Interviewer: The target is LCL3 from Enterospora canceri: MFMSSIGLVTKVIDGDTIRVKFYKDQTNLKGLTDEIKIRFAGMDTPELNETNGKEPERWAYDAKNFVEKIIGNTNVKVEFLGIDRFNRDIGIIHLINGTDLNQLLIEGGYAKIYKGNNQQYGRKLAEYQEAENRARMKRLRLWQ

The starting minibinder is: EIYTFIFPDEDGDPDSQLLVYADEDGNIIKIIDAKGEELSEEEFEKFKKEKQQQIKDFLKRIQ

In silico complex, binder last:
């Protein structure tokens, strides 16, 4: 059973990480918390490499821009799956219409399923695997 | 100040959600089911025992 909360996306850092302020009152969507970073569960997007001086990986800015266009400065529902070994809040990003953004990124070939230890997928592993298979068969982005 | 959180009911049905109220220290004070009714005392105490620490930990991260 995973807690969720509706919040306002205040920054898209890259294709799999955002900053969110959550509404204290979930019924009326009032009262914003401080920001926290949310790492998208179960997937990896290419690295921008902005902090280590390396070149951006192919598709890194495309993934970021895809996320920005869909959820930048909008409300989303974050389903919290826990804290990873790096103390990051791991979540599934649900659009208000119910669409799973993590799955959209995988479906579009912007992200691959993450295979790390103790990575949580919630109930979505099978759905993410199917989305990844479709992206691979269509040779989208990362699967070209 | 009162904070609210959304939890799925049993088995994570996305259309059947609990609205959980907590004070600013993360103490759960009320839980409303999808029908708008409060949980029974037994259900409330079970939920509080299982989820109280998760909410307290989250509130520390957002304050």
């Amino acid at each position: 059973m995973f807690m969720s909360s509706i919040g306002l996306v205040t920054k898209v850092i890259d294709g799999d990480t955002i900053r969110v302020k959550f509404y204290k009152d979930q019924t009326n969507l009032k009262g914003l918390t401080d920001e926290i970073k949310i790492r998208f569960a179960g997937m990896d997007t290419p690295e921008l490499n902005e902090t280590n001086g390396k070149e951006p990986e192919r598709w890194a800015y495309d993934a970021k821009n895809f996320v920005e266009k869909i959820i930048g400065n909008t409300n989303v529902k974050v389903e919290f799956l826990g804290i990873d070994r790096f103390n990051r809040d791991i979540g599934i990003i649900h659009l208000i219409n119910g669409t799973d953004l993590n799955q959209l990124l995988i479906e579009g070939g912007y992200a691959k399923i993450y295979k790390g230890n103790n990575q949580q997928y919630g109930r979505k592993l099978a759905e993410y695997q199917e989305a990844e298979n479709r992206a691979r068969m269509k040779r989208l982005r990362l699967w070209q | 100040e009162i904070y609210t959180f959304i939890f799925p009911d049993e088995d994570g049905d996305p259309d059947s959600q609990l609205l959980v109220y907590a004070d600013e220290d993360g103490n759960i004070i009320k839980i409303i089911d999808a029908k708008g009714e409060e949980l029974s005392e037994e259900e409330f105490e079970k939920f509080k025992k299982e989820k109280q620490q998760q909410i307290k930990d989250f509130l520390k991260r957002i304050q």

Designer: Every structure and effect on binding discussed here is a computed prediction rather than a measurement.

Interviewer: The first variant combines Phe7Ile and Phe58Met. The binder's strand residue Phe7 rests against the target's Met1 and Met3, and its helix residue Phe58 against the target's Met3, Phe22, Ile36 and Phe80. What happens to recognition?

Designer: Predicted recognition suffers badly, and no reliable bound arrangement emerges. Removing both aromatic rings probably leaves this hydrophobic surface poorly filled, though I can't apportion the blame.

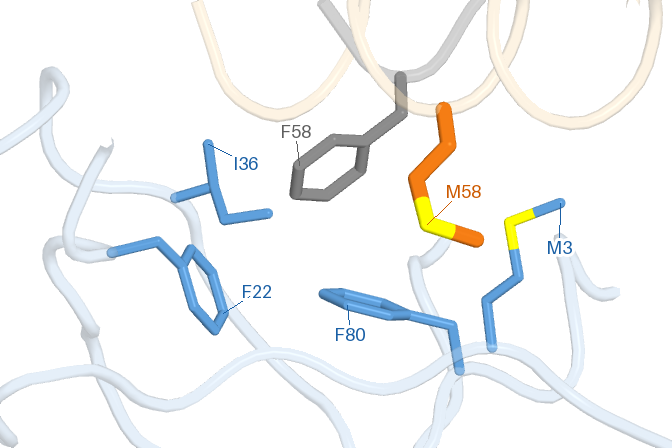
Phe58Met beside the target's Met3, Phe22, Ile36 and Phe80, with the old side chain gray, the new one orange and target residues blue. Dashes in these pictures mark polar contacts in a single prediction; the text counts only contacts that most of the models share.

Interviewer: The binder's Glu10, in a loop, grazes the target's Met1. Its helix residue Arg61 lies against the target's Ile83 and Asp89, forming a salt bridge with the latter. How do Glu10Arg and Arg61Met look for binding?

Designer: Poor; predicted binding deteriorates sharply. The binder's placement becomes uncertain. Methionine cannot form that salt bridge, a plausible cause, although Glu10Arg may contribute.

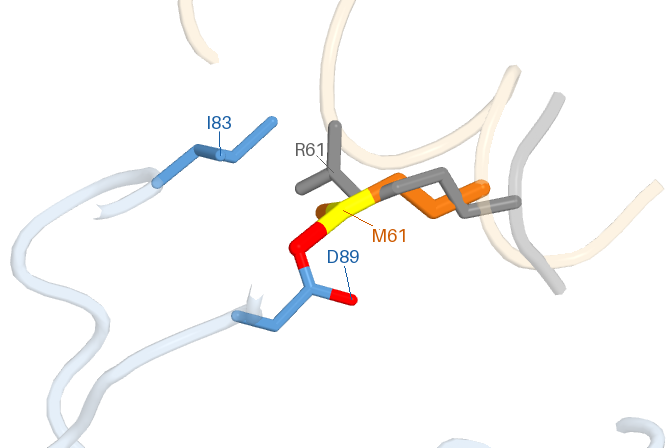
Arg61Met with the target's Ile83 and Asp89.

Interviewer: The binder's loop residue Gln17 brushes the target's Lys77. Its Ile62, on the helix, contacts the target's Thr33 and Ile36 and shares a backbone hydrogen bond with Asp34. Say whether Gln17Leu with Ile62Gln hurts or helps.

Designer: It hurts greatly in the prediction, leaving no trustworthy complex to inspect. Glutamine may suit that spot less well than isoleucine, but the substitutions can't be separated.

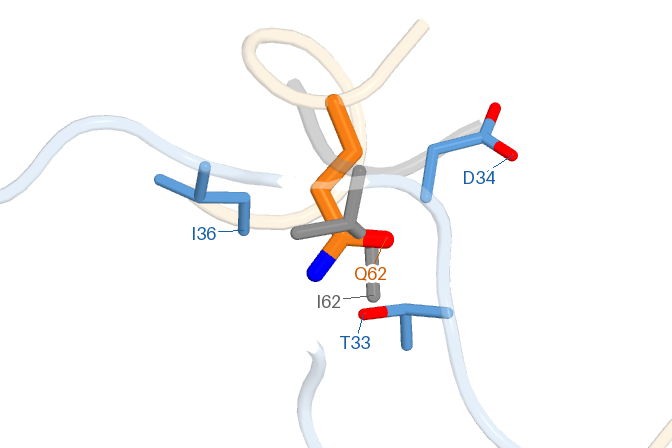
Ile62Gln with the target's Thr33, Asp34 and Ile36.

Interviewer: Arg61Gly alone removes the side chain that meets the target's Ile83 and Asp89. Where does this variant stand relative to the reference, the best design so far?

Designer: Far behind in predicted binding, with no dependable docking position. This time the loss belongs to position 61. Glycine offers neither charge nor side-chain packing, and it may also loosen the helix.

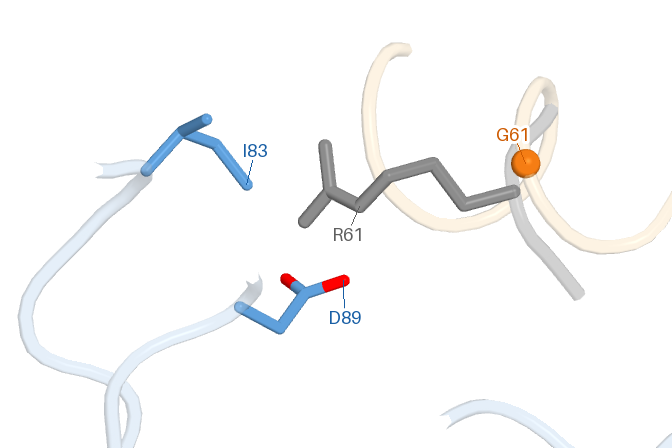
Arg61Gly, laid onto the earlier design's pose, with the target's Ile83 and Asp89.

Interviewer: Lys35Asn changes a binder loop residue that has no lasting contact with the target. By your best estimate, does it strengthen, weaken or preserve binding?

Designer: It strengthens it, by this estimate, and becomes the reference. Asn35 makes no steady contact either, so the interface doesn't explain the gain.

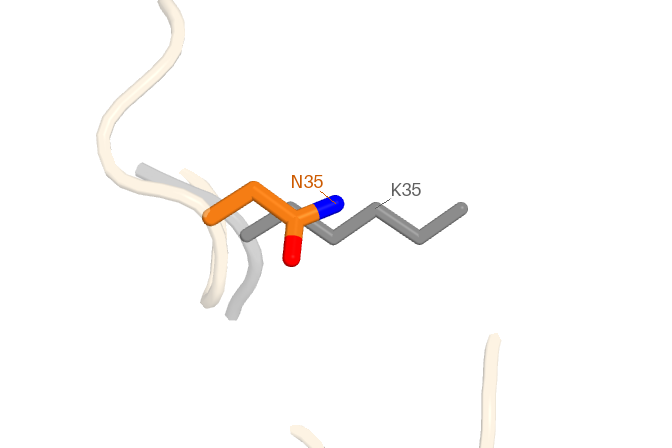
Lys35Asn, with no target residue close enough to draw.

Interviewer: The binder's Glu1 lies against the target's Lys24 in a salt bridge, while Leu19, on its second strand, skims the target's Gln26 and Thr27. Help me understand how Glu1Lys with Leu19Ile affects recognition.

Designer: Recognition is predicted to suffer severely, and the binder finds no convincing position. Reversing the charge facing the target's Lys24 could turn attraction into repulsion, though Leu19Ile may also matter.

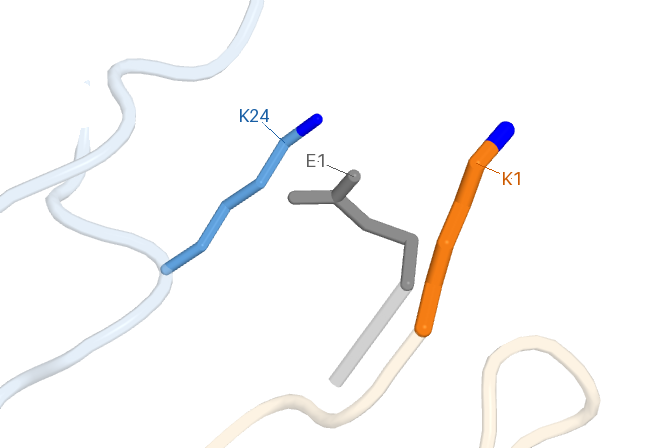
Glu1Lys with the target's Lys24.

Interviewer: How does Asn35Lys with Gln54Met look? The binder's Asn35 has no stable target contact, and its helix residue Gln54 only just reaches the target's Met3.

Designer: Poor, with predicted binding declining. Lys35 makes no steady contact, Met54 still only grazes the target's Met3, and the binder's Ile6 gains packing against the target's Ser4. Undoing the helpful Lys35Asn could account for the decline, so this says little about methionine.

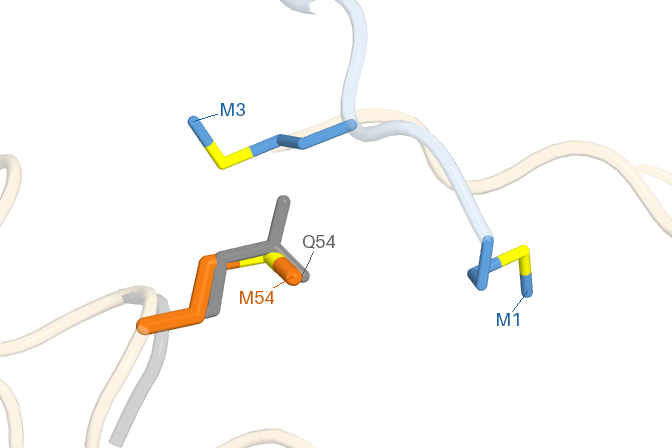
Gln54Met with the target's Met1 and Met3.

Interviewer: Pro8, on the binder's first strand, sits against the target's Met1, which the binder's helix residue Lys51 now touches only lightly. Do Pro8Ser and Lys51Asn help or hurt?

Designer: They help, according to the prediction, and both carry forward. Ser8 packs against the target's Phe2 and forms a backbone hydrogen bond with it. Asn51 has no steady contact, while the binder's Leu18 now meets the target's Met1. Unlike proline, serine has a backbone NH to donate, so it plausibly extends the strand pairing, but neither substitution appears alone.

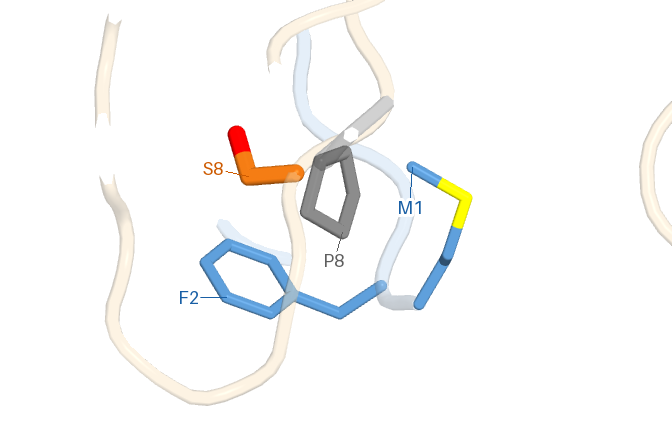
Pro8Ser with the target's Met1 and Phe2.

Interviewer: Phe5, on that same binder strand, contacts the target's Met3, and Arg61 holds its salt bridge to the target's Asp89. Where does Phe5Leu with Arg61Tyr stand?

Designer: Far behind the reference in predicted binding. Leu5 still meets the target's Met3, and Tyr61 lies against the target's Ile83 and Asp89, but the salt bridge is gone. The binder's Phe58 also loses the target's Phe22 and Ile36. Bulk seems a poor replacement for charge, although the smaller residue at position 5 could share responsibility.

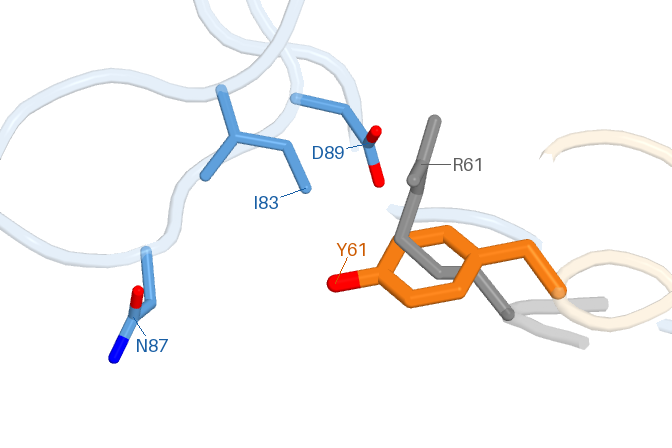
Arg61Tyr with the target's Ile83, Asn87 and Asp89.

Interviewer: In the binder's loop, Asp11 has no persistent target contact and Gly12 brushes the target's Phe2. What is your estimate for Asp11Asn with Gly12Asp?

Designer: Binding strengthens, by this estimate, and the pair enters the reference. Asn11 still makes no steady contact, but Asp12 rests on the target's Phe2 and forms a salt bridge with its Arg123. The negative charge moves along the loop to where it apparently finds a partner, though the credit belongs to the pair.

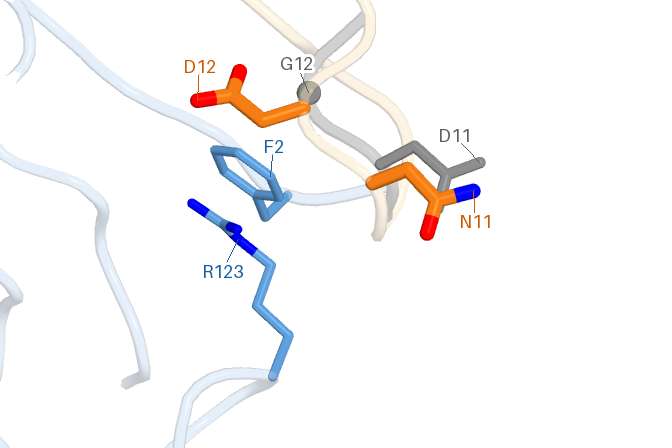
Gly12Asp and Asp11Asn with the target's Phe2 and Arg123.

Interviewer: Glu1Leu and Asp12Val replace the binder acids that pair with the target's Lys24 and Arg123, respectively. How does recognition respond?

Designer: It suffers heavily in the prediction. Leu1 hardly reaches the target's Lys24, and Val12 keeps contact with the target's Phe2, but both salt bridges disappear. That suggests these sites want charge more than hydrophobic contact, without showing which matters more.

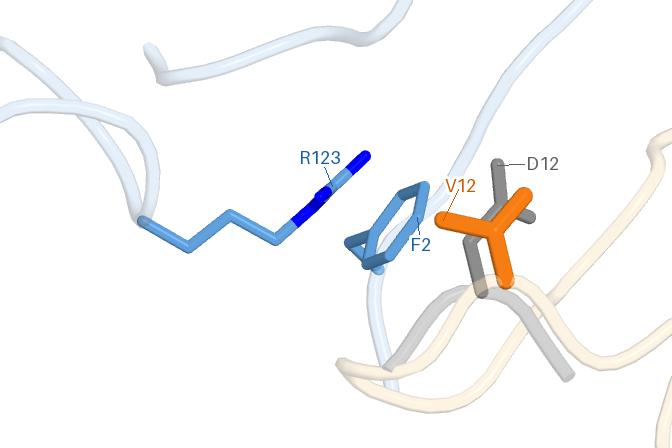
Asp12Val with the target's Phe2 and Arg123.

Interviewer: The binder's Glu10 now lightly touches the target's Met1, Phe2 and Arg123. How does Glu10Lys look?

Designer: Unremarkable, with predicted binding about unchanged, so the reference stays. Lys10 grazes the target's Phe2 and Arg123. This loop position is probably too loosely engaged for a charge reversal to matter.

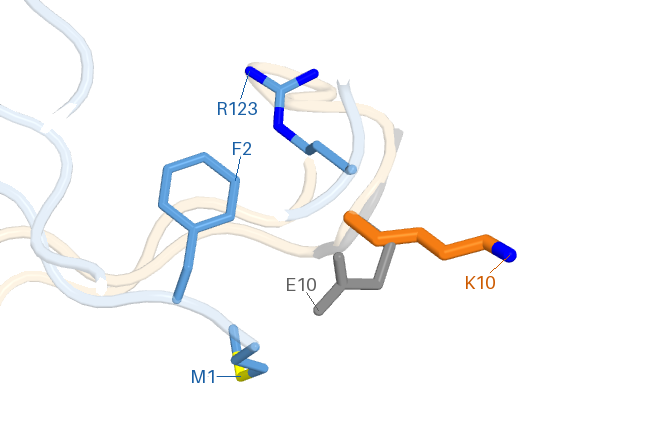
Glu10Lys with the target's Met1, Phe2 and Arg123.

Interviewer: Now take Glu10Lys together with Ile55Lys, at a binder helix residue that just reaches the target's Met3. Does that hurt or help?

Designer: It hurts predicted binding a great deal. Lys10 makes the same light contacts, and Lys55 presses on the target's Met3. The binder gains some interactions, including a salt bridge from Asp12 to the target's Lys77, but its Phe47 and Gln54 lose the target's Met1 and Met3, respectively. Since Glu10Lys alone is neutral, Ile55Lys is the likely cause, perhaps by putting charge in hydrophobic surroundings.

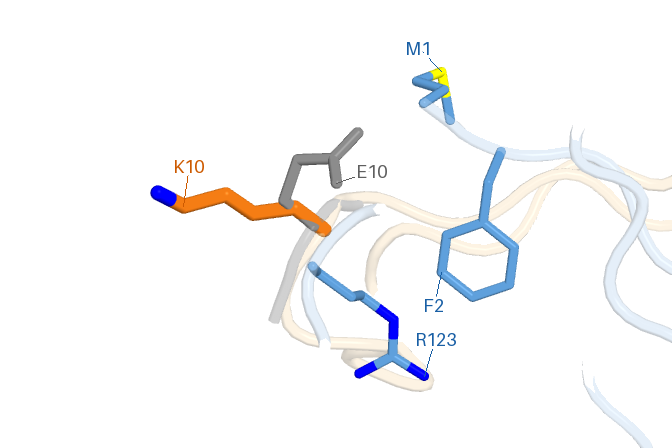
Glu10Lys with the target's Met1, Phe2 and Arg123.

Interviewer: The binder's strand residue Thr4 hydrogen-bonds to the backbone of the target's Lys24 and Gln26 and lies against the latter. Arg61 pairs with the target's Asp89. Where does Thr4Trp with Arg61Pro stand?

Designer: Far behind the reference, as predicted, without a credible bound structure. Tryptophan lacks threonine's hydroxyl and may crowd the target's loop, while proline removes the charge and tends to break helices. Either could be enough.

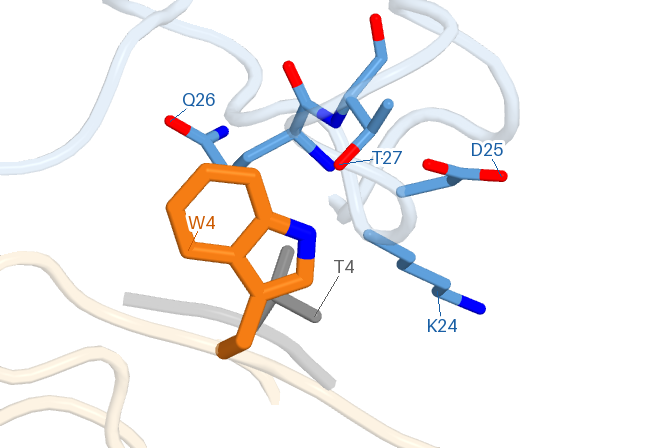
Thr4Trp with the target's Lys24, Asp25, Gln26 and Thr27.

Interviewer: The binder's Leu19 skims the target's Thr27, and its Ile62 sits against the target's Thr33 and Ile36. Would Leu19Phe with Ile62His strengthen, weaken or preserve binding?

Designer: It roughly preserves it, by this estimate, and isn't kept. Phe19 stays peripheral. His62 retains contact with the target's Ile36 and hydrogen-bonds to its Asp89. Elsewhere, gains and losses may cancel: the binder's Asp12 pairs with the target's Lys77, for instance, while its Phe58 loses the target's Phe22.

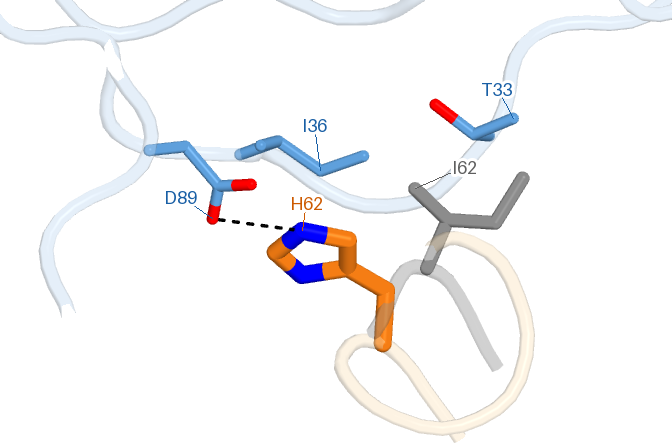
Ile62His with the target's Thr33, Ile36 and Asp89.

Interviewer: The binder's Ser8 packs and hydrogen-bonds with the target's Phe2, and Arg61 meets the target's Ile83 and Asp89. What do Ser8Val and Arg61Trp do to recognition?

Designer: Predicted recognition suffers greatly. Val8 keeps the backbone bond, but both it and Asp12 stop packing against the target's Phe2, which the binder's Glu10 now meets. Trp61 retains the target's Ile83 and loses Asp89. The missing salt bridge is again a suspect, though valine may contribute.

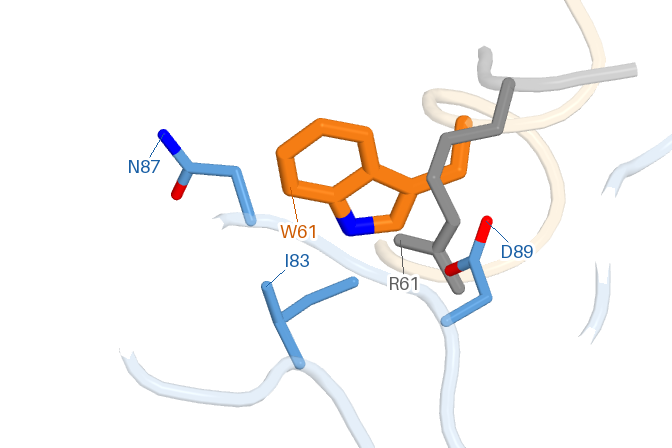
Arg61Trp with the target's Ile83, Asn87 and Asp89.

Interviewer: How does Arg61Lys alone look, at that same site beside the target's Ile83 and Asp89?

Designer: Unremarkable; predicted binding holds, and arginine stays in the reference. Lys61 gives up packing on the target's Ile83 but keeps the salt bridge to Asp89. Every variant with an uncharged residue here fares far worse, which points to positive charge as the essential feature.

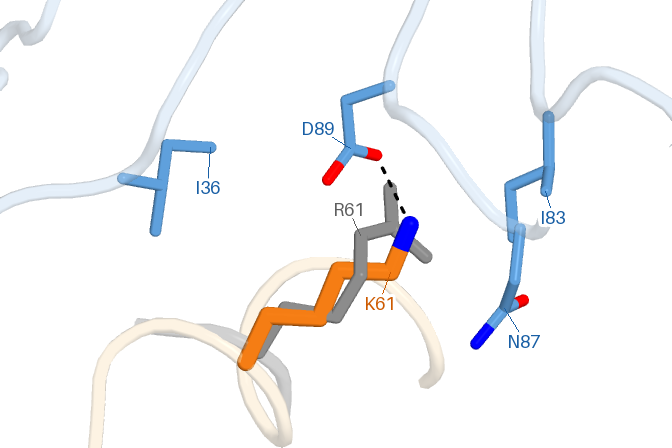
Arg61Lys with the target's Ile36, Ile83, Asn87 and Asp89.

Interviewer: Say whether Ile62Asp, replacing the binder side chain that rests on the target's Thr33 and Ile36, hurts or helps.

Designer: It hurts, by prediction. Asp62 keeps the target's Thr33 and hydrogen-bonds to the backbone of its Asp34, but loses Ile36 and sits near Asp34's negative charge. Repulsion and lost packing probably outweigh the bond.

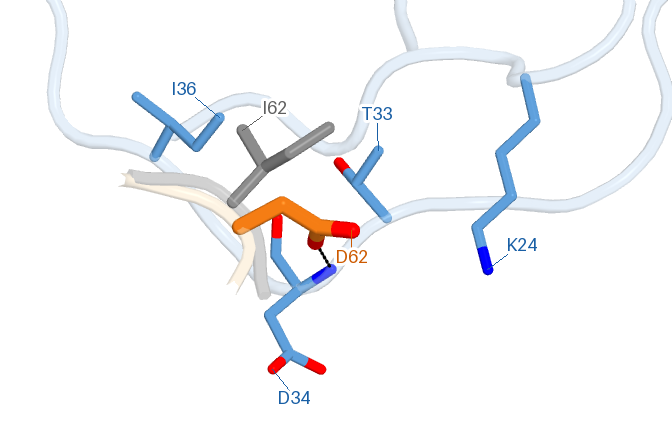
Ile62Asp with the target's Lys24, Thr33, Asp34 and Ile36.

Interviewer: Which design comes out best overall?

Designer: The one carrying Pro8Ser, Asp11Asn, Gly12Asp, Lys35Asn and Lys51Asn. It is predicted to bind far better than the start, with a confidently modelled interface.

Its sequence is: EIYTFIFSDENDDPDSQLLVYADEDGNIIKIIDANGEELSEEEFEKFKKENQQQIKDFLKRIQ

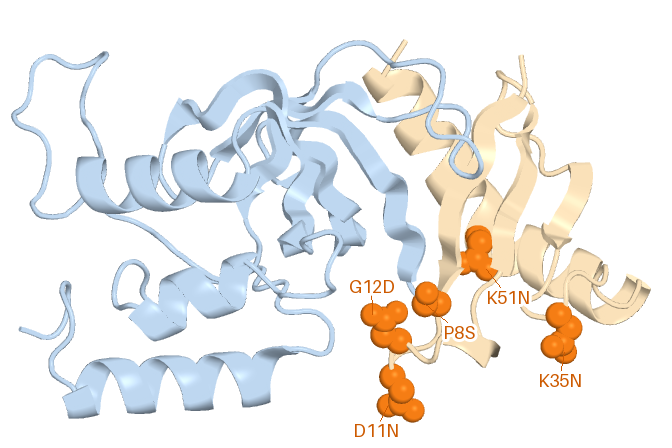
The whole final complex, with the target pale blue, the binder pale orange and side chains that differ from the start as orange spheres.

Interviewer: So what does this target want from a binder?

Designer: The predictions favor a binder strand whose Thr4, Ile6 and Ser8 make backbone hydrogen bonds to the target's Lys24, Ser4 and Phe2. Hydrophobic binder residues cover the target's Met1 and Met3, with Phe5, Phe7, Leu18 and Phe47 contributing, while Phe58 also reaches the target's Phe22, Ile36 and Phe80. Binder position 62 suits a residue that packs against the target's Ile36, such as isoleucine or possibly histidine.

They also favor complementary charges: arginine or lysine at binder position 61 for the target's Asp89, and acids at positions 1 and 12 for its Lys24 and Arg123, though the evidence for those acids comes from paired substitutions. Asparagine is preferred to lysine at binder position 35, for no visible reason, and position 10 tolerates either glutamate or lysine.

The predictions argue against an uncharged residue at binder position 61, an acid at 62, lysine at 55 and, less certainly, giving up the aromatic rings at 7 and 58.